# Mutating a minibinder against a Kineococcus SUKH-4 immunity protein

The target was the SUKH-4 immunity protein of a Kineococcus toxin-antitoxin system.

Target sequence: MADRLHAPGPPHIDGSRLEALLRALDDLEHLEYPAGYDHATTRARFEQLATDLDAAFSCRCDVDRDVQDASHHGRITIPAAATATGEQLVLVLSNFGGLVVCALDNPGAYSDEETDRLVAAEDARRVREVLDRLGLLLVGEDPLWRAYDGAGPLGPHLGGGRTWFERYFDYL

Starting binder: MAKKISRLQEKMGTFEMLVYKGKYKRARKMIVIIVNHIELLIKQAKEPEDLQILLDYYDLAVKDYEESKNQ

The predicted pose of the binder on its target:
Amino acid sequence: MADRLHAPGPPHIDGSRLEALLRALDDLEHLEYPAGYDHATTRARFEQLATDLDAAFSCRCDVDRDVQDASHHGRITIPAAATATGEQLVLVLSNFGGLVVCALDNPGAYSDEETDRLVAAEDARRVREVLDRLGLLLVGEDPLWRAYDGAGPLGPHLGGGRTWFERYFDYL
Amino acid sequence: MAKKISRLQEKMGTFEMLVYKGKYKRARKMIVIIVNHIELLIKQAKEPEDLQILLDYYDLAVKDYEESKNQ
Repeated sequence: MADRLHAPGPPHIDGSRLEALLRALDDLEHLEYPAGYDHATTRARFEQLATDLDAAFSCRCDVDRDVQDASHHGRITIPAAATATGEQLVLVLSNFGGLVVCALDNPGAYSDEETDRLVAAEDARRVREVLDRLGLLLVGEDPLWRAYDGAGPLGPHLGGGRTWFERYFDYL
Repeated sequence: MAKKISRLQEKMGTFEMLVYKGKYKRARKMIVIIVNHIELLIKQAKEPEDLQILLDYYDLAVKDYEESKNQ
């Protein structure tokens, strides 16, 4: 119960602190990478994340590297066979702010409440401890799936607007 | 382009799962996101094969979007 994936406190960030951070990171001139982005440093953190998750879950995660035209650096999938829940966990590392989403199955499949209910406490502790150790920030999906209302131009789209998830965790 | 299409396919799978589970409000939000991503990818496509795949997905996604308005 105390070991829910989105439990309050580090590494999890939520509420007004998250809102302020999302707006502070929103760079009008740099949609894919922040000003001063250091690819080598970000890649090293990403590789360490993958290594630590392999160890924590006693598995070989699937790692999607070399992402282009996106606001995220890459994705790591903890296979369903390695989770106590029996469903995969997908972690996405943003190019911005050390932000990480940890989704059950795939991003968008479950609300944060559902994820907290379904993800085993043991798996939640493993993910949270790895992220905290690496200085990464865990963000829930619910606040990200709302319409992007920041200052940056994300380009025109037919059928509707973009979301904050796309701003930080997807192809642009 | 291949990775972007694979990510689109993942989103489409998530939409289908949300409909199966009866999560219609969330499914409608997801299908709007899908339609927007297909439109973006169509603008970026350079190969005829990729464009054809995207146009086929677009037809399906628009149909799903229109059907979602009745739920």

All structures and binding effects described here were computed, not measured.

1. The starting binder, the first template, received Met30Ile and Asn36Gln. Met30 had grazed the target's Pro107, Gly108 and Trp145, while Asn36 hydrogen-bonded to the Gly160 backbone. In this variant, the predicted interaction was greatly weakened, and both mutations were dropped. Gln36 kept the bond and added contact with Gly161, but the binder's Arg26 lost its salt bridge to the target's Glu114. Either mutation may have shifted the second helix.

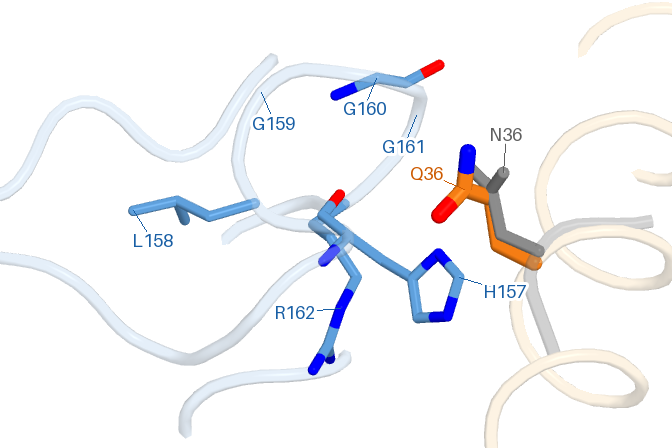
Asn36Gln beside the target's His157 through Arg162, with the old side chain gray, the new one orange and target residues blue. Only one of the repeated predictions is pictured each time, with dashes for its possible hydrogen bonds; the discussion ignores those that don't recur across predictions.

2. Lys23Leu and Arg26Lys changed two binder residues salt-bridged to the target's Glu114. Arg26 also hydrogen-bonded to the Gly108 and Tyr110 backbones. Per the model, the pair probably lowered affinity, so the template stayed. Leu23 made no lasting contact and Lys26 only brushed the loop, perhaps because lysine cannot match arginine's spread of hydrogen bonds.

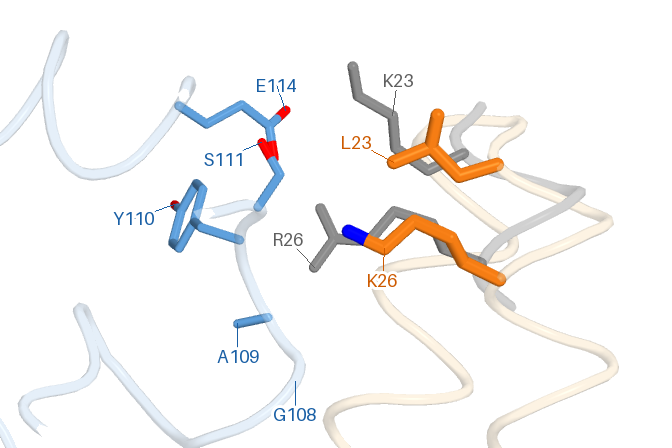
Arg26Lys and Lys23Leu with the target's Gly108 through Ser111 and Glu114.

3. Lys3Glu was paired with Arg26Gln. Lys3 had formed a salt bridge with the target's Asp64 and a hydrogen bond to the Arg65 backbone, while Arg26 held the Gly108 loop and Glu114. Predicted binding was impaired, and neither was kept. Glu3 put negative charge beside Asp64, and Gln26 hardly reached the loop. Either could explain the decline.

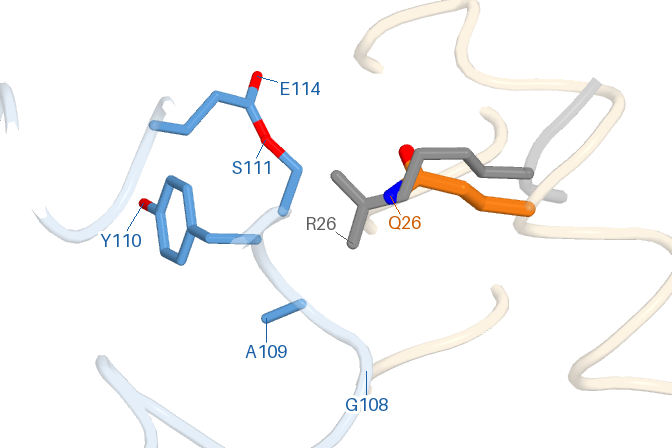
Arg26Gln with the target's Gly108 through Ser111 and Glu114.

4. His37Asp replaced a histidine lightly touching the target's Arg162, Glu166, Asp170 and Tyr171. Next to the template, this variant was predicted to bind about equally well and was not adopted. Asp37 gained a salt bridge to Arg162 but sat near Glu166 and Asp170, so attraction and repulsion may have cancelled.

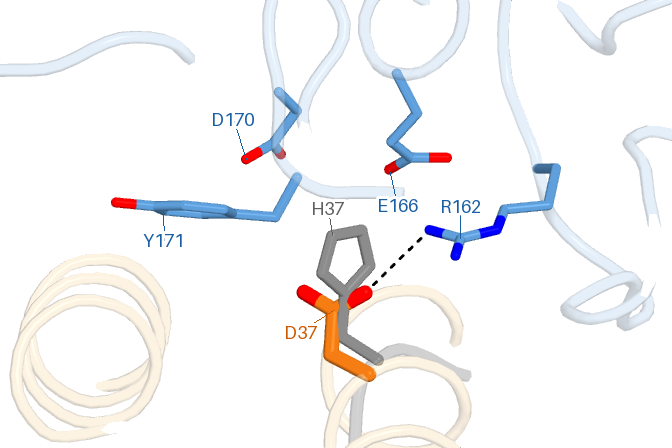
His37Asp among the target's Arg162, Glu166, Asp170 and Tyr171.

5. Lys3Leu, on its own, changed the lysine that engaged the target's Asp64 and Arg65 backbone. The modelled interaction was weakened, and Lys3 stayed. Leucine rested against Asp64 but could form neither polar bond, suggesting that this acidic spot preferred a positive partner.

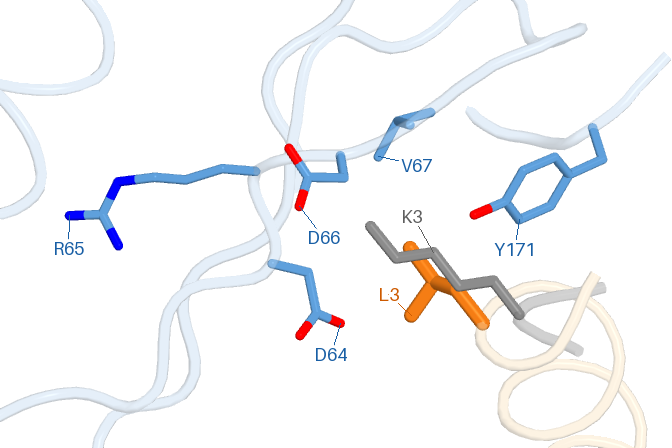
Lys3Leu near the target's Asp64 through Val67 and Tyr171.

6. Glu10Asp came with Leu40Phe. Glu10 had paired with the target's Arg75 and touched Asn106, while Leu40 leaned on Leu172. According to the model, affinity probably fell sharply, and both were discarded. Asp10 kept the same partners, and Phe40 added the target's Asp69, against which the binder's Lys4 stopped packing. Crowding by the ring was possible, but the contacts did not explain so large a drop.

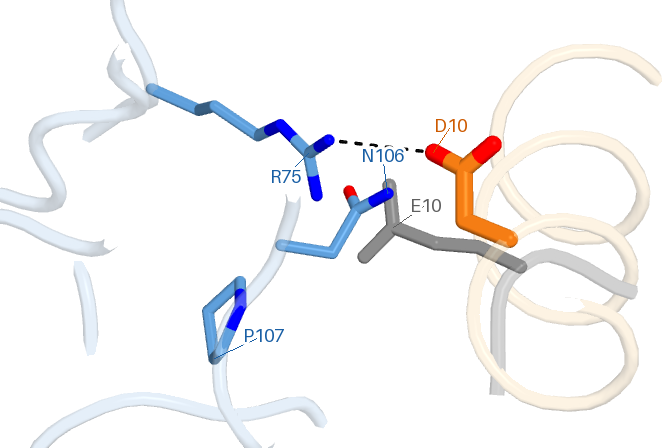
Glu10Asp with the target's Arg75, Asn106 and Pro107.

7. Met17Phe altered a first-helix residue lying against the target's Ala109. Computed binding improved, and this variant became the template. Phe17 reached both Ala109 and Tyr110, and the binder's Lys21 gained a salt bridge to the target's Glu114. The broad, rigid ring likely covered this loop better than methionine had.

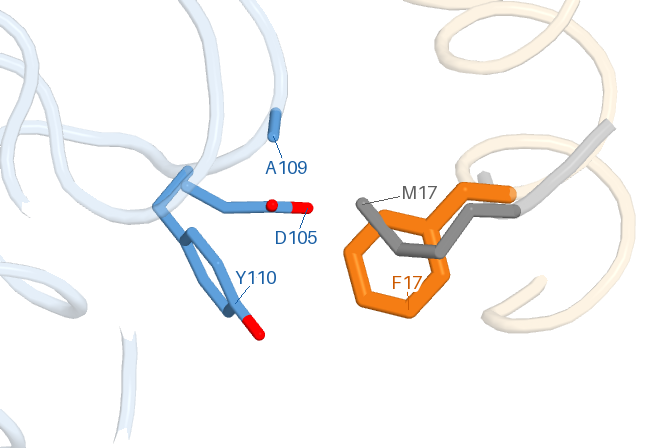
Met17Phe beside the target's Asp105, Ala109 and Tyr110.

8. Leu40Met changed a leucine that now only skimmed the target's Arg162 and Leu172. The variant was expected to bind about as well as the template, which remained in place. Met40 packed against Leu172, but trading one medium-sized hydrophobic side chain for another apparently mattered little.

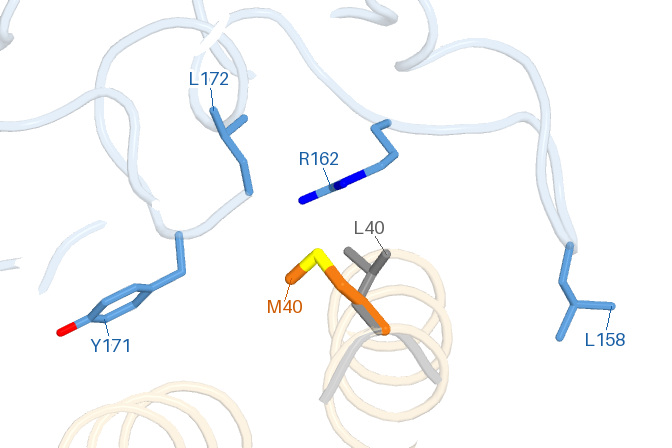
Leu40Met with the target's Leu158, Arg162, Tyr171 and Leu172.

9. Lys21Arg was combined with Ile33Ala. Lys21 had bonded to the target's Ala109 backbone and Glu114, while Ile33 touched Trp145, Thr163 and Glu166. The predicted interaction was strengthened, and both mutations entered the template. Arg21 kept lysine's bonds and also lay against Tyr110. Ala33 retained only Trp145, but the binder's Met30 and Val32 gained packing. Arginine's flat tip or a closer-seated helix could have been responsible.

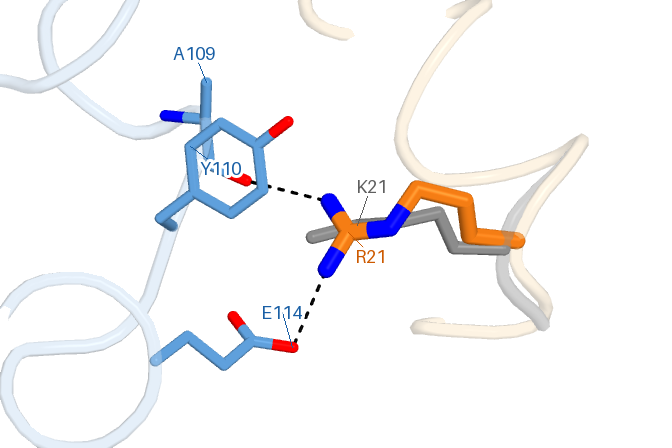
Lys21Arg with the target's Ala109, Tyr110 and Glu114.

10. Lys3Trp and Tyr65Leu came together. Lys3 still engaged the target's Asp64 and Arg65, and Tyr65, on the binder's third helix, packed and hydrogen-bonded at the target's Gly159. The model suggested lower affinity, so neither was retained. Trp3 moved onto Asp66 and Tyr171, and Leu65 kept only the packing. Losing lysine's polar bonds was a plausible cause, as with Lys3Leu.

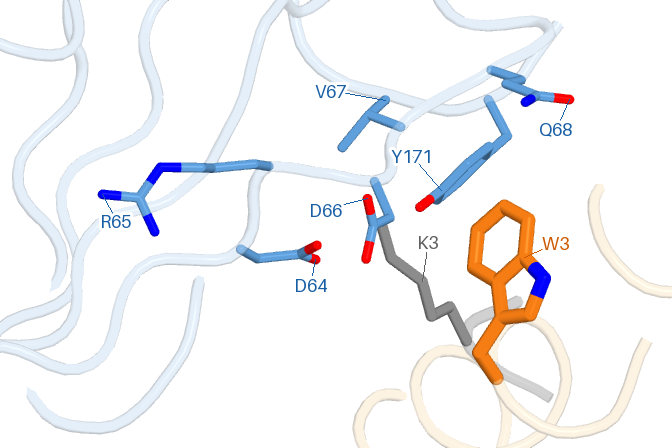
Lys3Trp near the target's Asp64 through Gln68 and Tyr171.

11. Phe17Met and Tyr65Ile removed two binder rings, one on the target's Ala109 and Tyr110, the other on Gly159. Binding was essentially unchanged in the prediction, and the template stood. Neither new residue held a steady contact. Arg21, now also covering the target's Tyr110, may have made Phe17 less important.

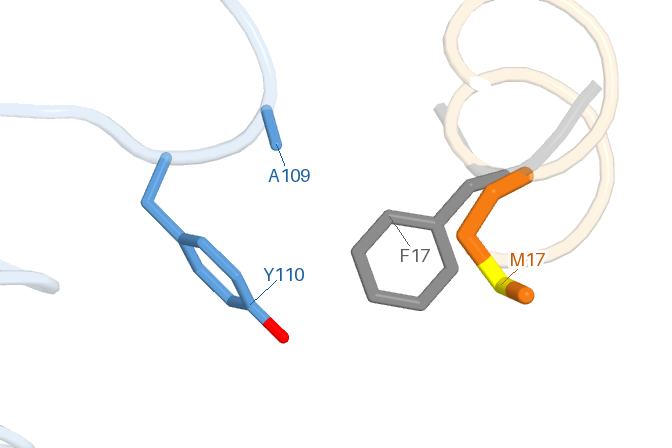
Phe17Met beside the target's Ala109 and Tyr110.

12. Arg7Pro was joined by Leu40Ala. Arg7 had a salt bridge to the target's Asp64 and lay against Arg75 and Tyr171, while Leu40 touched Leu172. The variant was predicted to bind worse than the template and was set aside. Ala40 still met Leu172, but Pro7 kept only Tyr171, and the binder's Lys3 also let go of Asp64. Besides removing a charge, proline may have distorted the first helix.

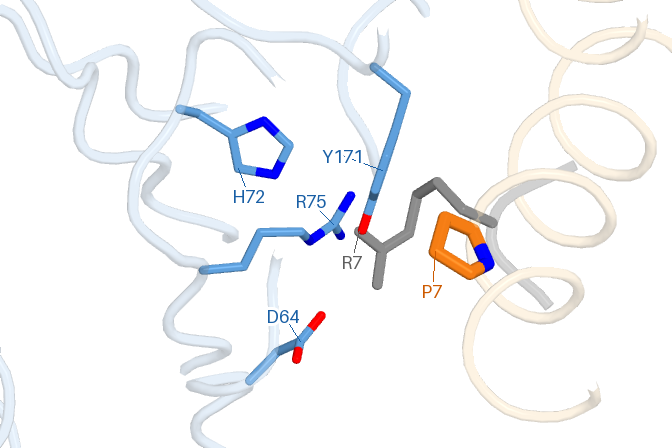
Arg7Pro with the target's Asp64, His72, Arg75 and Tyr171.

13. Val32Tyr and Tyr65Gln changed binder residues resting on the target's Gly160 and Gly159, respectively. The computed interaction was roughly preserved, and the template was kept. Tyr32 only grazed Gly161, and Gln65 had no stable partner, suggesting that the original contacts with these glycines contributed little.

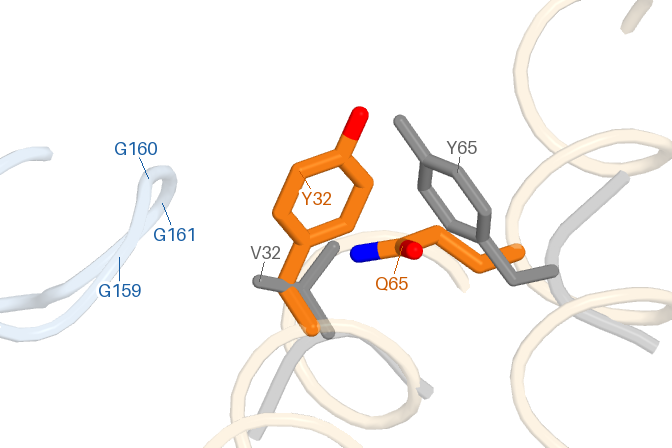
Val32Tyr and Tyr65Gln by the target's Gly159, Gly160 and Gly161.

14. Lys29Glu and Ala33Val altered two binder residues packed against the target's Trp145, with Lys29 also hydrogen-bonding to its backbone. Per the model, the pair probably left affinity about the same, and neither was carried forward. Glu29 lost contact, while Val33 stayed on Trp145. Lys29 seemed dispensable, unless valine compensated for its loss.

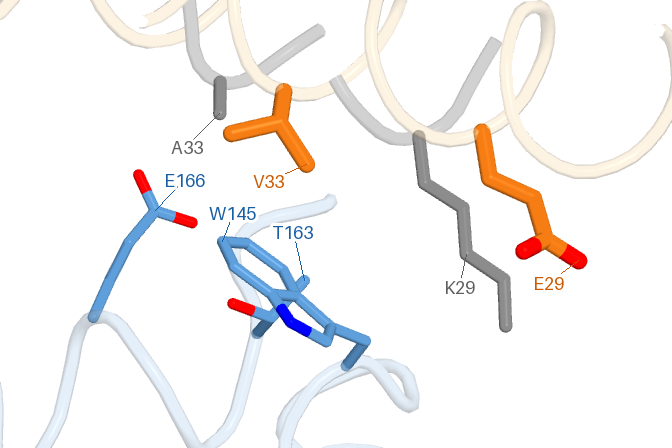
Ala33Val and Lys29Glu with the target's Trp145, Thr163 and Glu166.

15. Asn36His was made alongside Leu55Asn. Asn36 had been resting against the target's Arg162, whereas Leu55 had no steady target contact. Predicted binding improved, making this the new template. His36 packed against His157, Arg162 and Leu172 and hydrogen-bonded to the Leu172 backbone, although the binder's Lys3 and Lys4 lost their salt bridges. Asn55 stayed off the interface, so histidine's polar ring was the likelier contributor, though it was never tested alone.

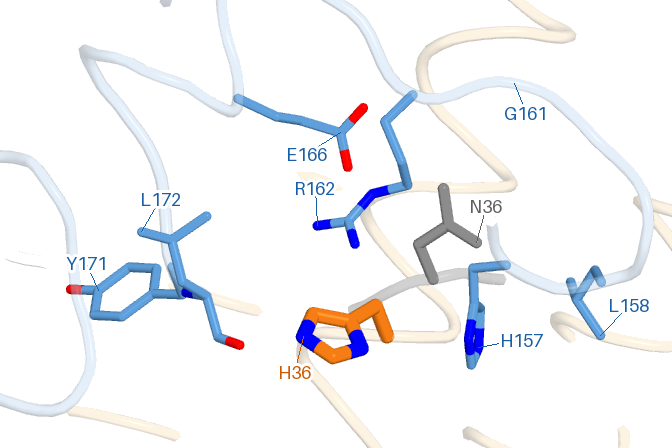
Asn36His among target residues including His157, Arg162 and Leu172.

16. Glu39Thr shortened a side chain hydrogen-bonded to the target's His157. Compared with the template, modelled binding was about equal, and Glu39 stayed. Thr39 scarcely reached His157, so that bond may have been minor, or offset by a new salt bridge from the binder's Lys4 to the target's Asp66.

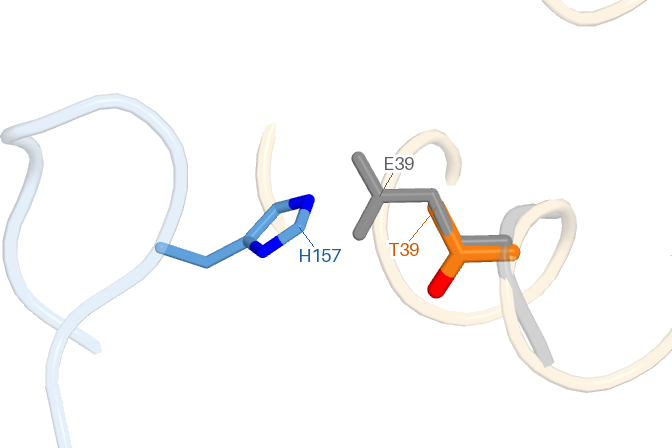
Glu39Thr beside the target's His157.

17. Lys11Arg and Glu39Gln changed the binder's salt bridge partner for the target's Asp170 and its hydrogen bond partner for His157. The predicted interaction was preserved, and the template did not change. Both bonds survived, probably because arginine retained the charge and glutamine the reach.

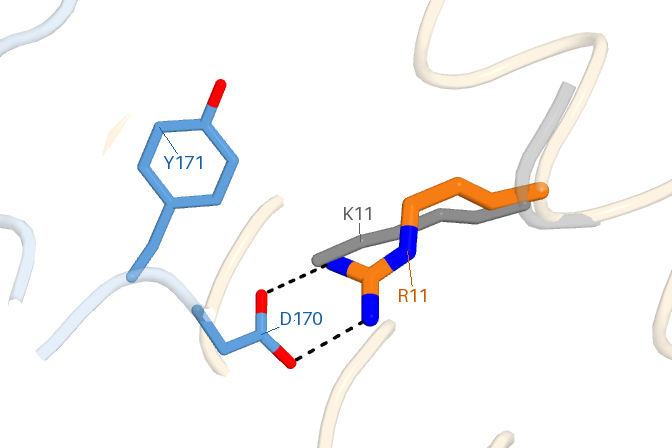
Lys11Arg with the target's Asp170 and Tyr171.

The best design was variant 15, carrying Met17Phe, Lys21Arg, Ile33Ala, Asn36His and Leu55Asn. Its interface was modelled with confidence, and it was predicted to bind far better than the starting binder.

Final binder: MAKKISRLQEKMGTFEFLVYRGKYKRARKMIVAIVHHIELLIKQAKEPEDLQILNDYYDLAVKDYEESKNQ

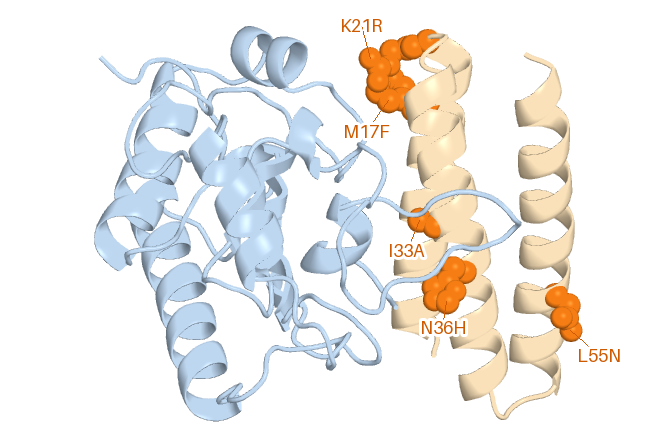
The final complex, with the target pale blue, the binder pale orange and side chains that differ from the start as orange spheres.

The predictions favored a binder that covered the target's Gly108 to Tyr110 loop and met nearby acids with positive charge. That meant an aromatic ring at binder position 17, though it mattered less later, and Arg21, Lys23 and Arg26 around the loop. Along the second helix, they favored a small residue at 33, histidine at 36 reaching the target's His157, Arg162 and Leu172, and a medium hydrophobic residue at 40. On the first helix, Arg7, Glu10 and a basic residue at 11 complemented the target's Asp64, Arg75 and Asp170. Binder positions 29, 32, 37, 39 and 65 appeared more forgiving.

The predictions disfavored replacing the binder's Lys3, although its bonds were absent from the final model, as well as replacing Arg26 or putting proline in the first helix. Met30Ile with Asn36Gln, and Glu10Asp with Leu40Phe, were the combinations most worth avoiding. Because most mutations came in pairs, many of these single-position preferences remained inferences.